# Editing a Minibinder Against the Phosphocarrier Protein HPr

The binder covered a largely helical surface of HPr, the phosphocarrier protein of the gammaproteobacterial phosphotransferase system, where methionines and other nonpolar residues lay beside an arginine. All structures and binding effects described here were computed, and none was measured.

Target sequence: MPAREIEIINKLGLHARAAAKFVGVAGRFPDCQVRIGRNPESLIDGKSIMAVMMLAAGKGTLVHLMTEGQQQDEAMAAIVELINNKFDEGE

Starting binder, 69 residues: QRERALAGFSVEDFKDPRGRRRAIRLQERVDRLFRRLLDEDDEAAYRRIDRKMEKLRDEFFEILAEARQ

Predicted complex (target, then binder):
């Protein structure tokens, strides 16, 4: 199962709009568990909008991602791409 | 030091039944707003929903902070 660290790089960080995009991308993989968190021992459900918003991960925050299930490599790649594109926010 | 923002949601962190019910309802409201956001294509409406979700997230933090005092 893929697991990695990635830095949040968009100006506003993981605020409601960014969190919604994250959950939307994760939801494209219904048979794949997606988990995210600041602490690898305390990952939250990446398909829960409230849980993702509660991370409050600002610009510069390192987060841990894990995917497990059907298309787990594709899910990881899609999420990494979203984060590295600054959640399509331009900044 | 013992009062920190929680990354996850735990019903067991809310020992006061009133605070617990309110936290659950806030989470349900945010879930419903998120599903509306998925179908929203008007930018002004999207921003209003976005701001409401942020406000509810902040209210949830307040309830959690009170529950841990």
């Amino acid at each position: 199962m893929p697991a990695r660290e990635i830095e949040i790089i968009n100006k506003l960080g993981l605020h409601a709009r960014a969190a919604a995009k994250f959950v939307g991308v994760a939801g494209r993989f219904p048979d794949c568990q997606v988990r995210i968190g600041r602490n690898p021992e305390s990952l939250i459900d990446g398909k829960s909008i409230m849980a993702v918003m509660m991370l409050a991960a600002g610009k510069g925050t390192l987060v841990h991602l894990m995917t497990e299930g059907q298309q787990q490599d594709e899910a990881m790649a899609a999420i990494v791409e979203l984060i590295n594109n600054k959640f399509d926010e331009g900044e | 030091q013992r009062e920190r923002a929680l990354a996850g949601f735990s019903v067991e962190d809310f020992k006061d039944p009133r605070g617990r019910r309110r936290a659950i309802r806030l989470q349900e409201r945010v879930d419903r707003l998120f599903r509306r956001l998925l179908d929203e294509d008007d930018e002004a409406a999207y921003r209003r929903i976005d701001r409401k979700m942020e406000k509810l997230r902040d209210e949830f933090f307040e309830i959690l902070a009170e529950a841990r005092q």

## 1. Phe9Met

The binder's loop residue Phe9 rested against target Met54. With methionine there, predicted binding was essentially unchanged, and the starting binder remained the working design. Met9 only grazed Met54 and binder Arg57 lost that contact, but binder Ala7 gained target Leu55, perhaps compensating.

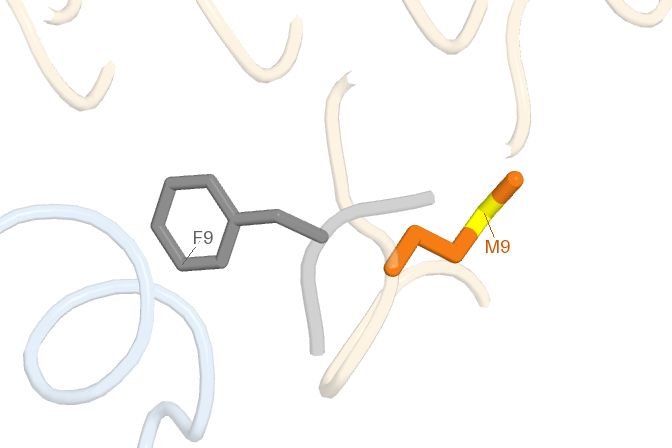
Phe9Met, with the old binder overlaid on the new pose (old side chain gray, new orange); target residues, elsewhere blue, are too distant to appear. Only one of the repeated predictions is pictured each time, with dashes for its possible hydrogen bonds; a bond that most other predictions lack is treated as absent in the text.

## 2. Ala7Phe/Glu43Asp

Binder Ala7 brushed target Ala51 and Met54 from the loop, while Glu43 in helix 3 formed a salt bridge with target Arg17. The pair was predicted to impair binding and was dropped. No reliable pose emerged; phenylalanine may have crowded the loop, or the shorter aspartate may have reached the arginine poorly.

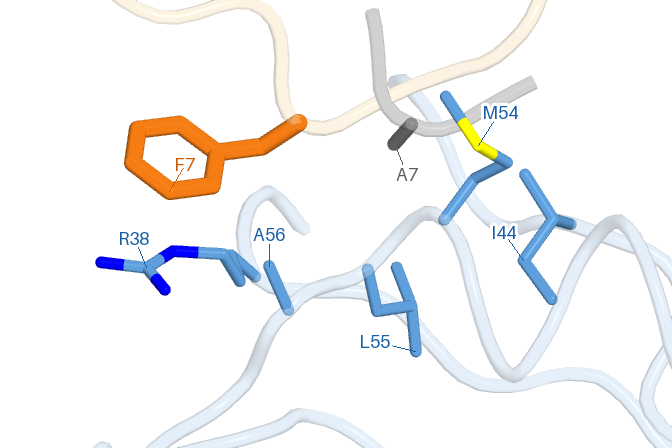
Ala7Phe with target Arg38, Ile44, Met54, Leu55 and Ala56.

## 3. Gly8Met/Glu43Tyr

This candidate replaced the loop's Gly8, which lightly touched target Ile44, and the salt-bridging Glu43. Predicted binding was impaired, so neither edit was kept. The binder could not be placed confidently, although tyrosine necessarily removed a charge complementary to target Arg17.

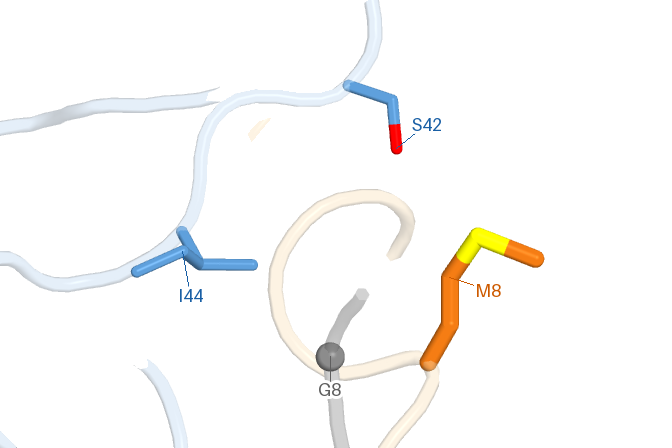
Gly8Met, overlaid on the earlier design's pose, with target Ser42 and Ile44.

## 4. Asp50Gln/Glu54Ile

In binder helix 3, Asp50 lay against target Arg17, and Glu54 hydrogen-bonded to the backbone of target Ala16. Replacing both was predicted to impair binding, and the working design stood. The pose was uncertain, but two acids were gone, and isoleucine's side chain cannot form hydrogen bonds.

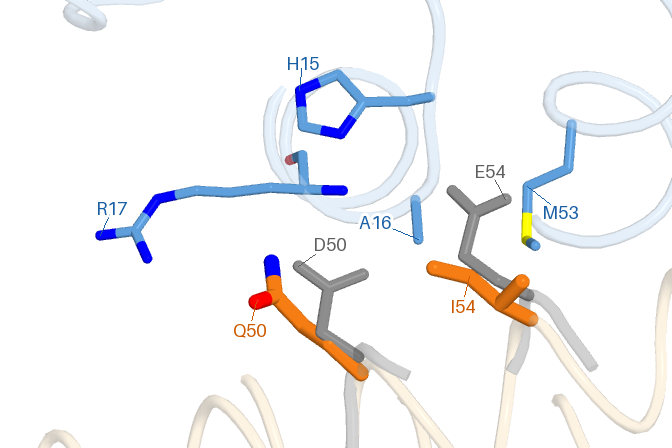
Asp50Gln/Glu54Ile with target His15, Ala16, Arg17 and Met53.

## 5. Gln27Phe/Arg57Gln

Gln27 in binder helix 2 contacted target Met50, and Arg57 in helix 3 lay along target Met53 and Met54. A large predicted impairment of binding ruled this candidate out. Without a dependable pose, neither the added ring nor the loss of arginine's long chain could be singled out.

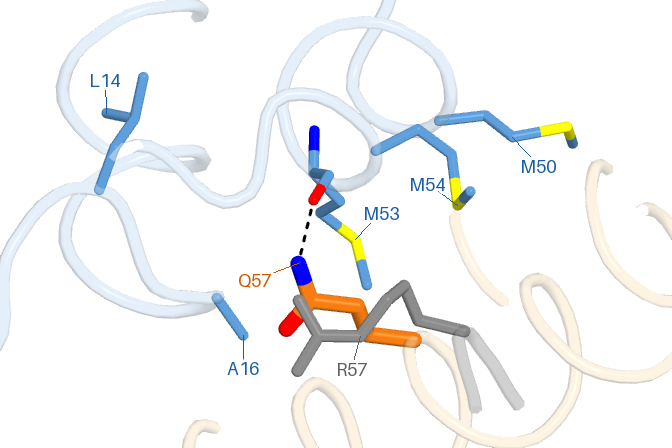
Arg57Gln with target Leu14, Ala16, Met50, Met53 and Met54.

## 6. Leu38Met/Asp50Glu

Leu38 in binder helix 2 had no consistent partner, whereas Asp50 touched target Arg17. These edits were predicted to improve binding and entered the working design. Met38 only skimmed target Gly24, but Glu50 formed a salt bridge with Arg17. Glutamate's extra methylene probably brought its charge within reach, though neither edit was tested alone.

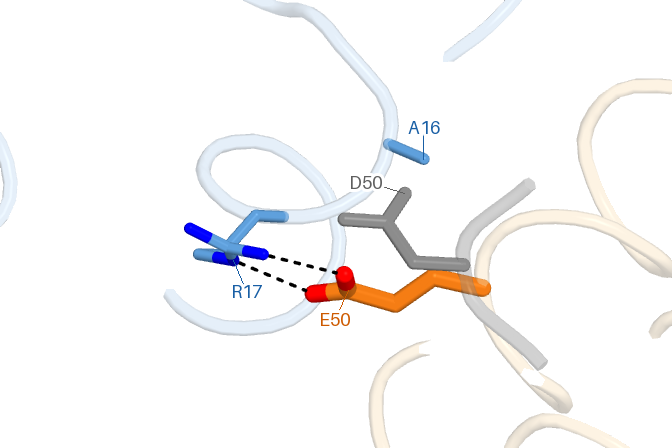
Asp50Glu with target Ala16 and Arg17.

## 7. Glu50Leu/Arg57Tyr

Binder Glu50 held the new salt bridge, and Arg57 spanned target Met50, Met53 and Met54. The candidate was set aside because it was predicted to impair binding. Leu50 touched target Ala16 and Arg17 without pairing charges, Tyr57 missed target Met50, and binder Phe61 lost target Met54. Both charge pairing and packing may have suffered.

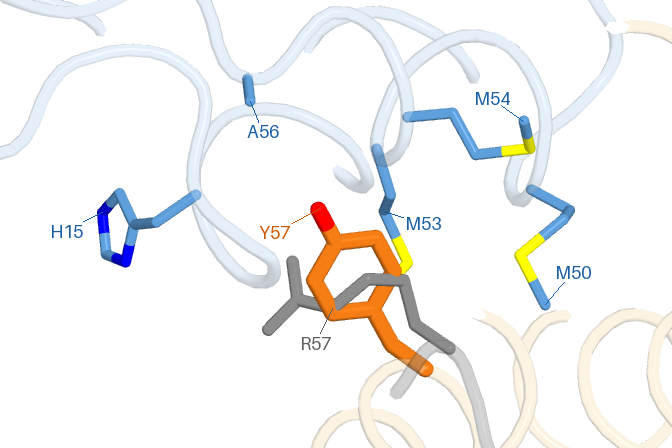
Arg57Tyr with target His15, Met50, Met53, Met54 and Ala56.

## 8. Asp31Ser/Phe60His

Asp31 in binder helix 2 grazed target Ile49, and Phe60 in helix 3 covered target Met50 and Met54. Predicted binding improved, and both edits were carried forward. The new residues kept the same partners, while binder Glu54 regained its hydrogen bond to target Ala16. Removing a charge beside the nonpolar isoleucine may have helped, but the contributions were not separated.

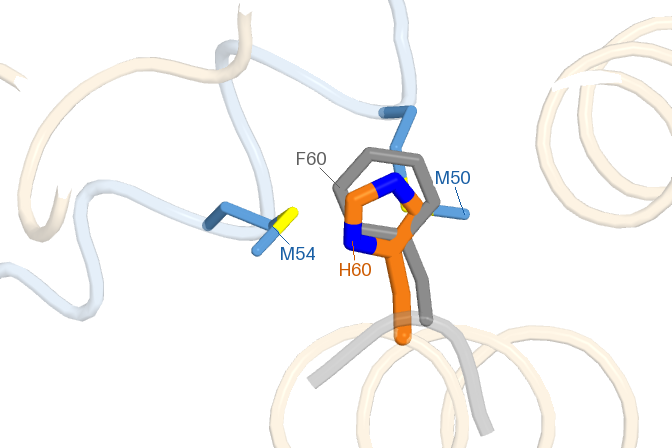
Phe60His with target Met50 and Met54.

## 9. Gln27Glu

Binder Gln27, lying against target Met50, became its charged counterpart. This edit alone was predicted to impair binding severely and was rejected. Glu27 still touched Met50, so contacts did not explain the result; partly burying a carboxylate was a plausible cost.

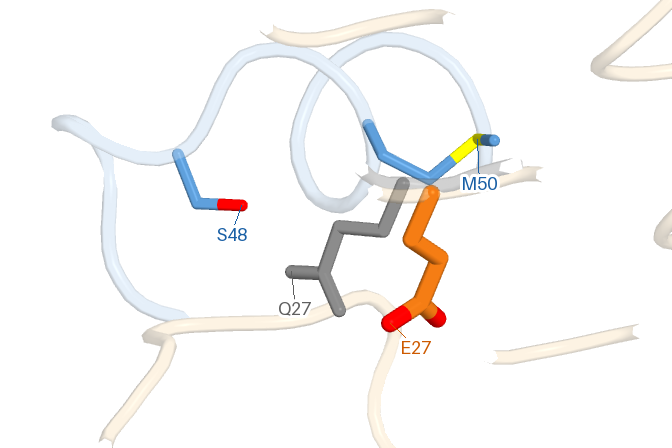
Gln27Glu with target Ser48 and Met50.

## 10. Gly8Pro

Binder Gly8 made only glancing contact with target Ile44. Proline was predicted to improve binding and was retained. Its ring settled against target Ser42 and Ile44, and binder Arg57 gained a hydrogen bond to the backbone of target Met53. Proline probably both added contact surface and stiffened the loop.

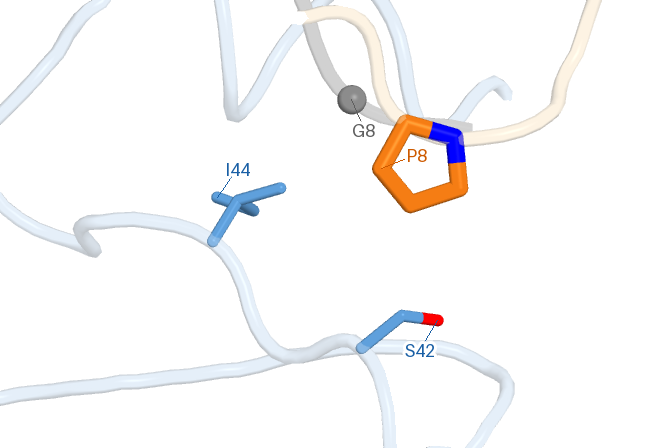
Gly8Pro with target Ser42 and Ile44.

## 11. Met53Leu/Arg57Glu

The binder's own Met53 touched target Ile49 and Met53, while Arg57 combined methionine packing with its new hydrogen bond. Predicted binding was greatly impaired, and both edits were discarded. No trustworthy pose was obtained. Glutamate lacks arginine's reach and hydrogen-bond donors, although the branched leucine might also have fitted poorly.

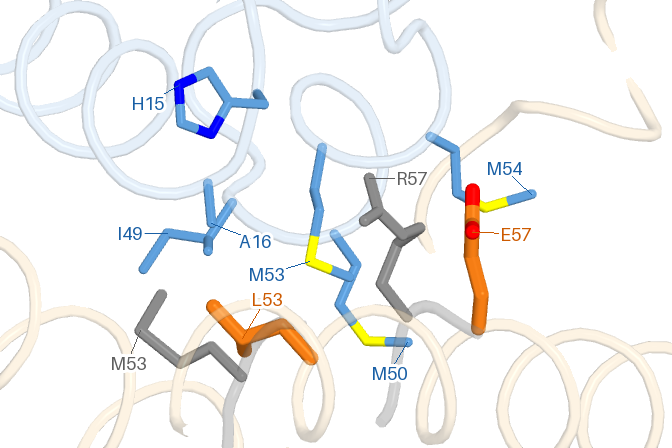
Met53Leu/Arg57Glu with target His15, Ala16, Ile49, Met50, Met53 and Met54.

## 12. Tyr46Ser/His60Phe

In binder helix 3, Tyr46 leaned on target Arg17, and His60 on target Met50 and Met54. The candidate became the working design, as it was predicted to improve binding. Ser46 scarcely reached Arg17, and the restored Phe60 contacted both methionines. Phenylalanine may have suited them better, or serine may have freed room around the arginine.

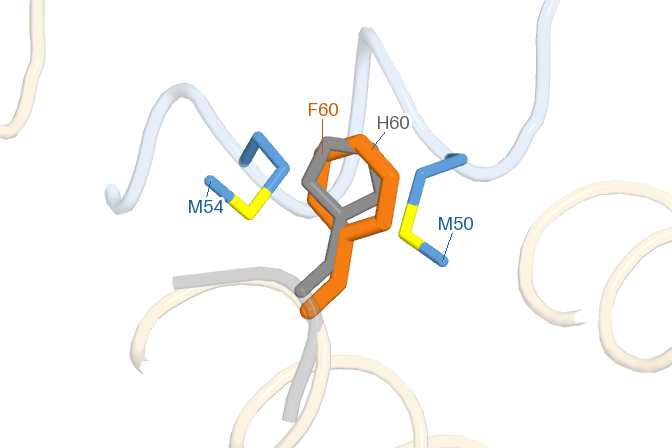
His60Phe with target Met50 and Met54.

## 13. Phe9Ala/Met38Ala

By now binder Phe9 nestled against target Met50, Ala51 and Met54, and binder Met38 reached target Ala20. Truncating both was predicted to impair binding sharply, so neither edit survived. Ala9 kept only Met54 and Ala38 had no stable partner, suggesting that lost nonpolar packing was responsible.

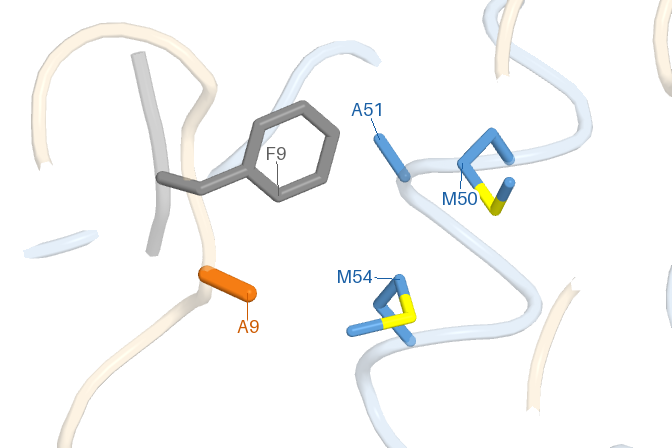
Phe9Ala with target Met50, Ala51 and Met54.

## 14. Glu3Ile/Phe60His

Glu3 in binder helix 1 made no lasting contact, while Phe60 sat on target Met50 and Met54. The pair was predicted to impair binding and was not adopted. Contacts were unchanged and offered no explanation. A preference for phenylalanine would fit, provided Asp31Ser drove the gain in candidate 8, but Ile3 could also have mattered.

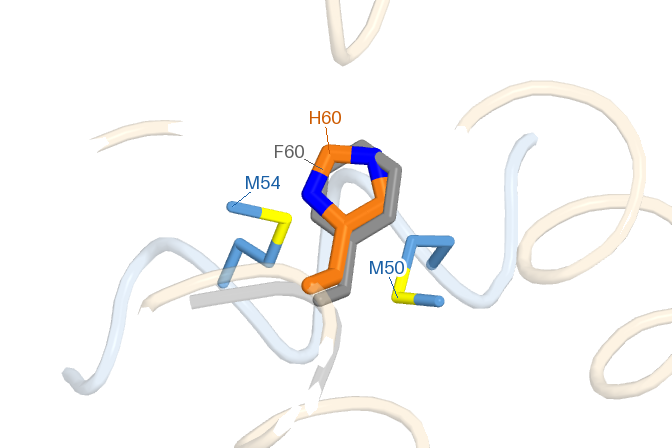
Phe60His beside target Met50 and Met54.

## 15. Phe9Ile/Glu54Leu

Binder Phe9 contacted target Met50, Ala51 and Met54, and binder Glu54 hydrogen-bonded to target Ala16. With binding predicted to be strongly impaired, the working design was left alone. Ile9 kept its partners, but neighbouring Pro8 lost target Ser42 and Ile44, and Leu54 touched Ala16 without the hydrogen bond. Either loss could have contributed.

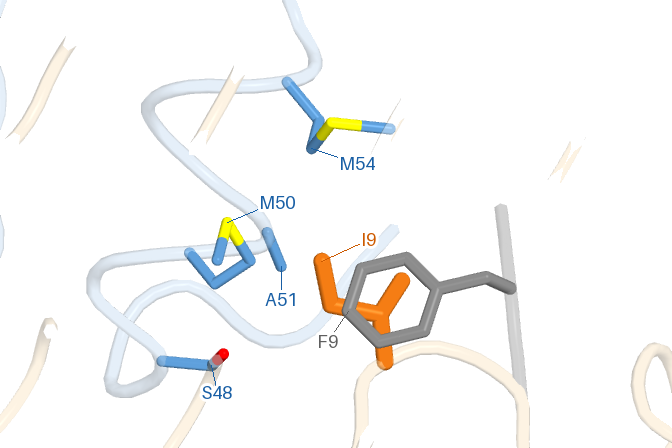
Phe9Ile, with the old binder overlaid on the new pose, near target Ser48, Met50, Ala51 and Met54.

## 16. Leu6Trp/Gln27Phe

Leu6 in binder helix 1 skimmed target Arg38, Met54, Leu55 and Ala56, while binder Gln27 met target Met50. The edits were predicted to impair binding greatly and were abandoned. Trp6 found no steady partner, and although Phe27 touched Met50, binder Phe9 no longer did. The new ring at position 27 may have displaced it, or tryptophan may have shifted the loop.

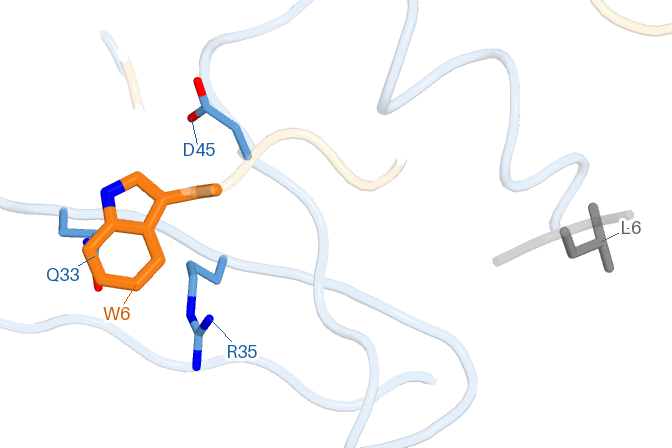
Leu6Trp, with the old binder overlaid on the new pose, near target Gln33, Arg35 and Asp45.

## 17. Glu50Trp

Binder Glu50 touched target Ala16 and paired with target Arg17. Tryptophan brought a severe predicted impairment of binding and was rejected. It spread over target His15, Ala16, Arg17 and Met53, but the salt bridge and binder Glu54's hydrogen bond both disappeared. Broader packing apparently could not replace these polar interactions.

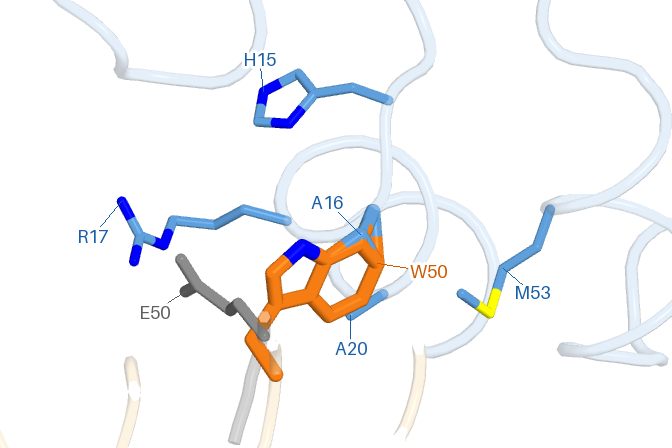
Glu50Trp with target His15, Ala16, Arg17, Ala20 and Met53.

## The final design and what the target favored

Candidate 12 was the best overall, with predicted binding far better than at the start. It carried Gly8Pro/Asp31Ser/Leu38Met/Tyr46Ser/Asp50Glu, and its interface was modelled with confidence.

Final sequence: QRERALAPFSVEDFKDPRGRRRAIRLQERVSRLFRRLMDEDDEAASRRIERKMEKLRDEFFEILAEARQ

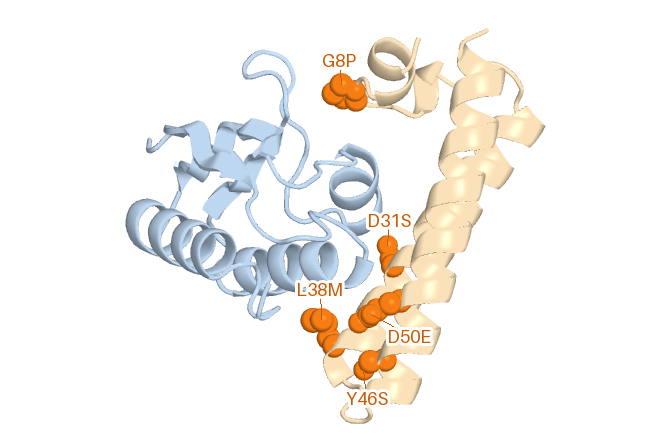
The final complex, with the target pale blue, the binder pale orange and side chains differing from the start as orange spheres.

The predictions favored nonpolar cover for target Met50 and Met54, supplied by binder Phe9 and Phe60, with Phe61 also on Met54. Binder Val30, Phe34 and Met53 surrounded target Ile49, and binder Met38 reached target Ala20, although these were not tested individually. Methionine was tolerated at binder position 9 in the starting design, and proline was preferred to glycine at position 8.

Around this core, the predictions favored glutamates at binder positions 43 and 50 to pair with target Arg17, glutamate at 54 to bond to the backbone of target Ala16, and arginine at 57 to span the methionines and bond to the backbone of target Met53. Support for positions 43, 54 and 57 came only from paired edits. The clearest changes to avoid were a negative charge at binder position 27, where neutral glutamine fared far better, and aromatic bulk in place of the salt bridge at position 50.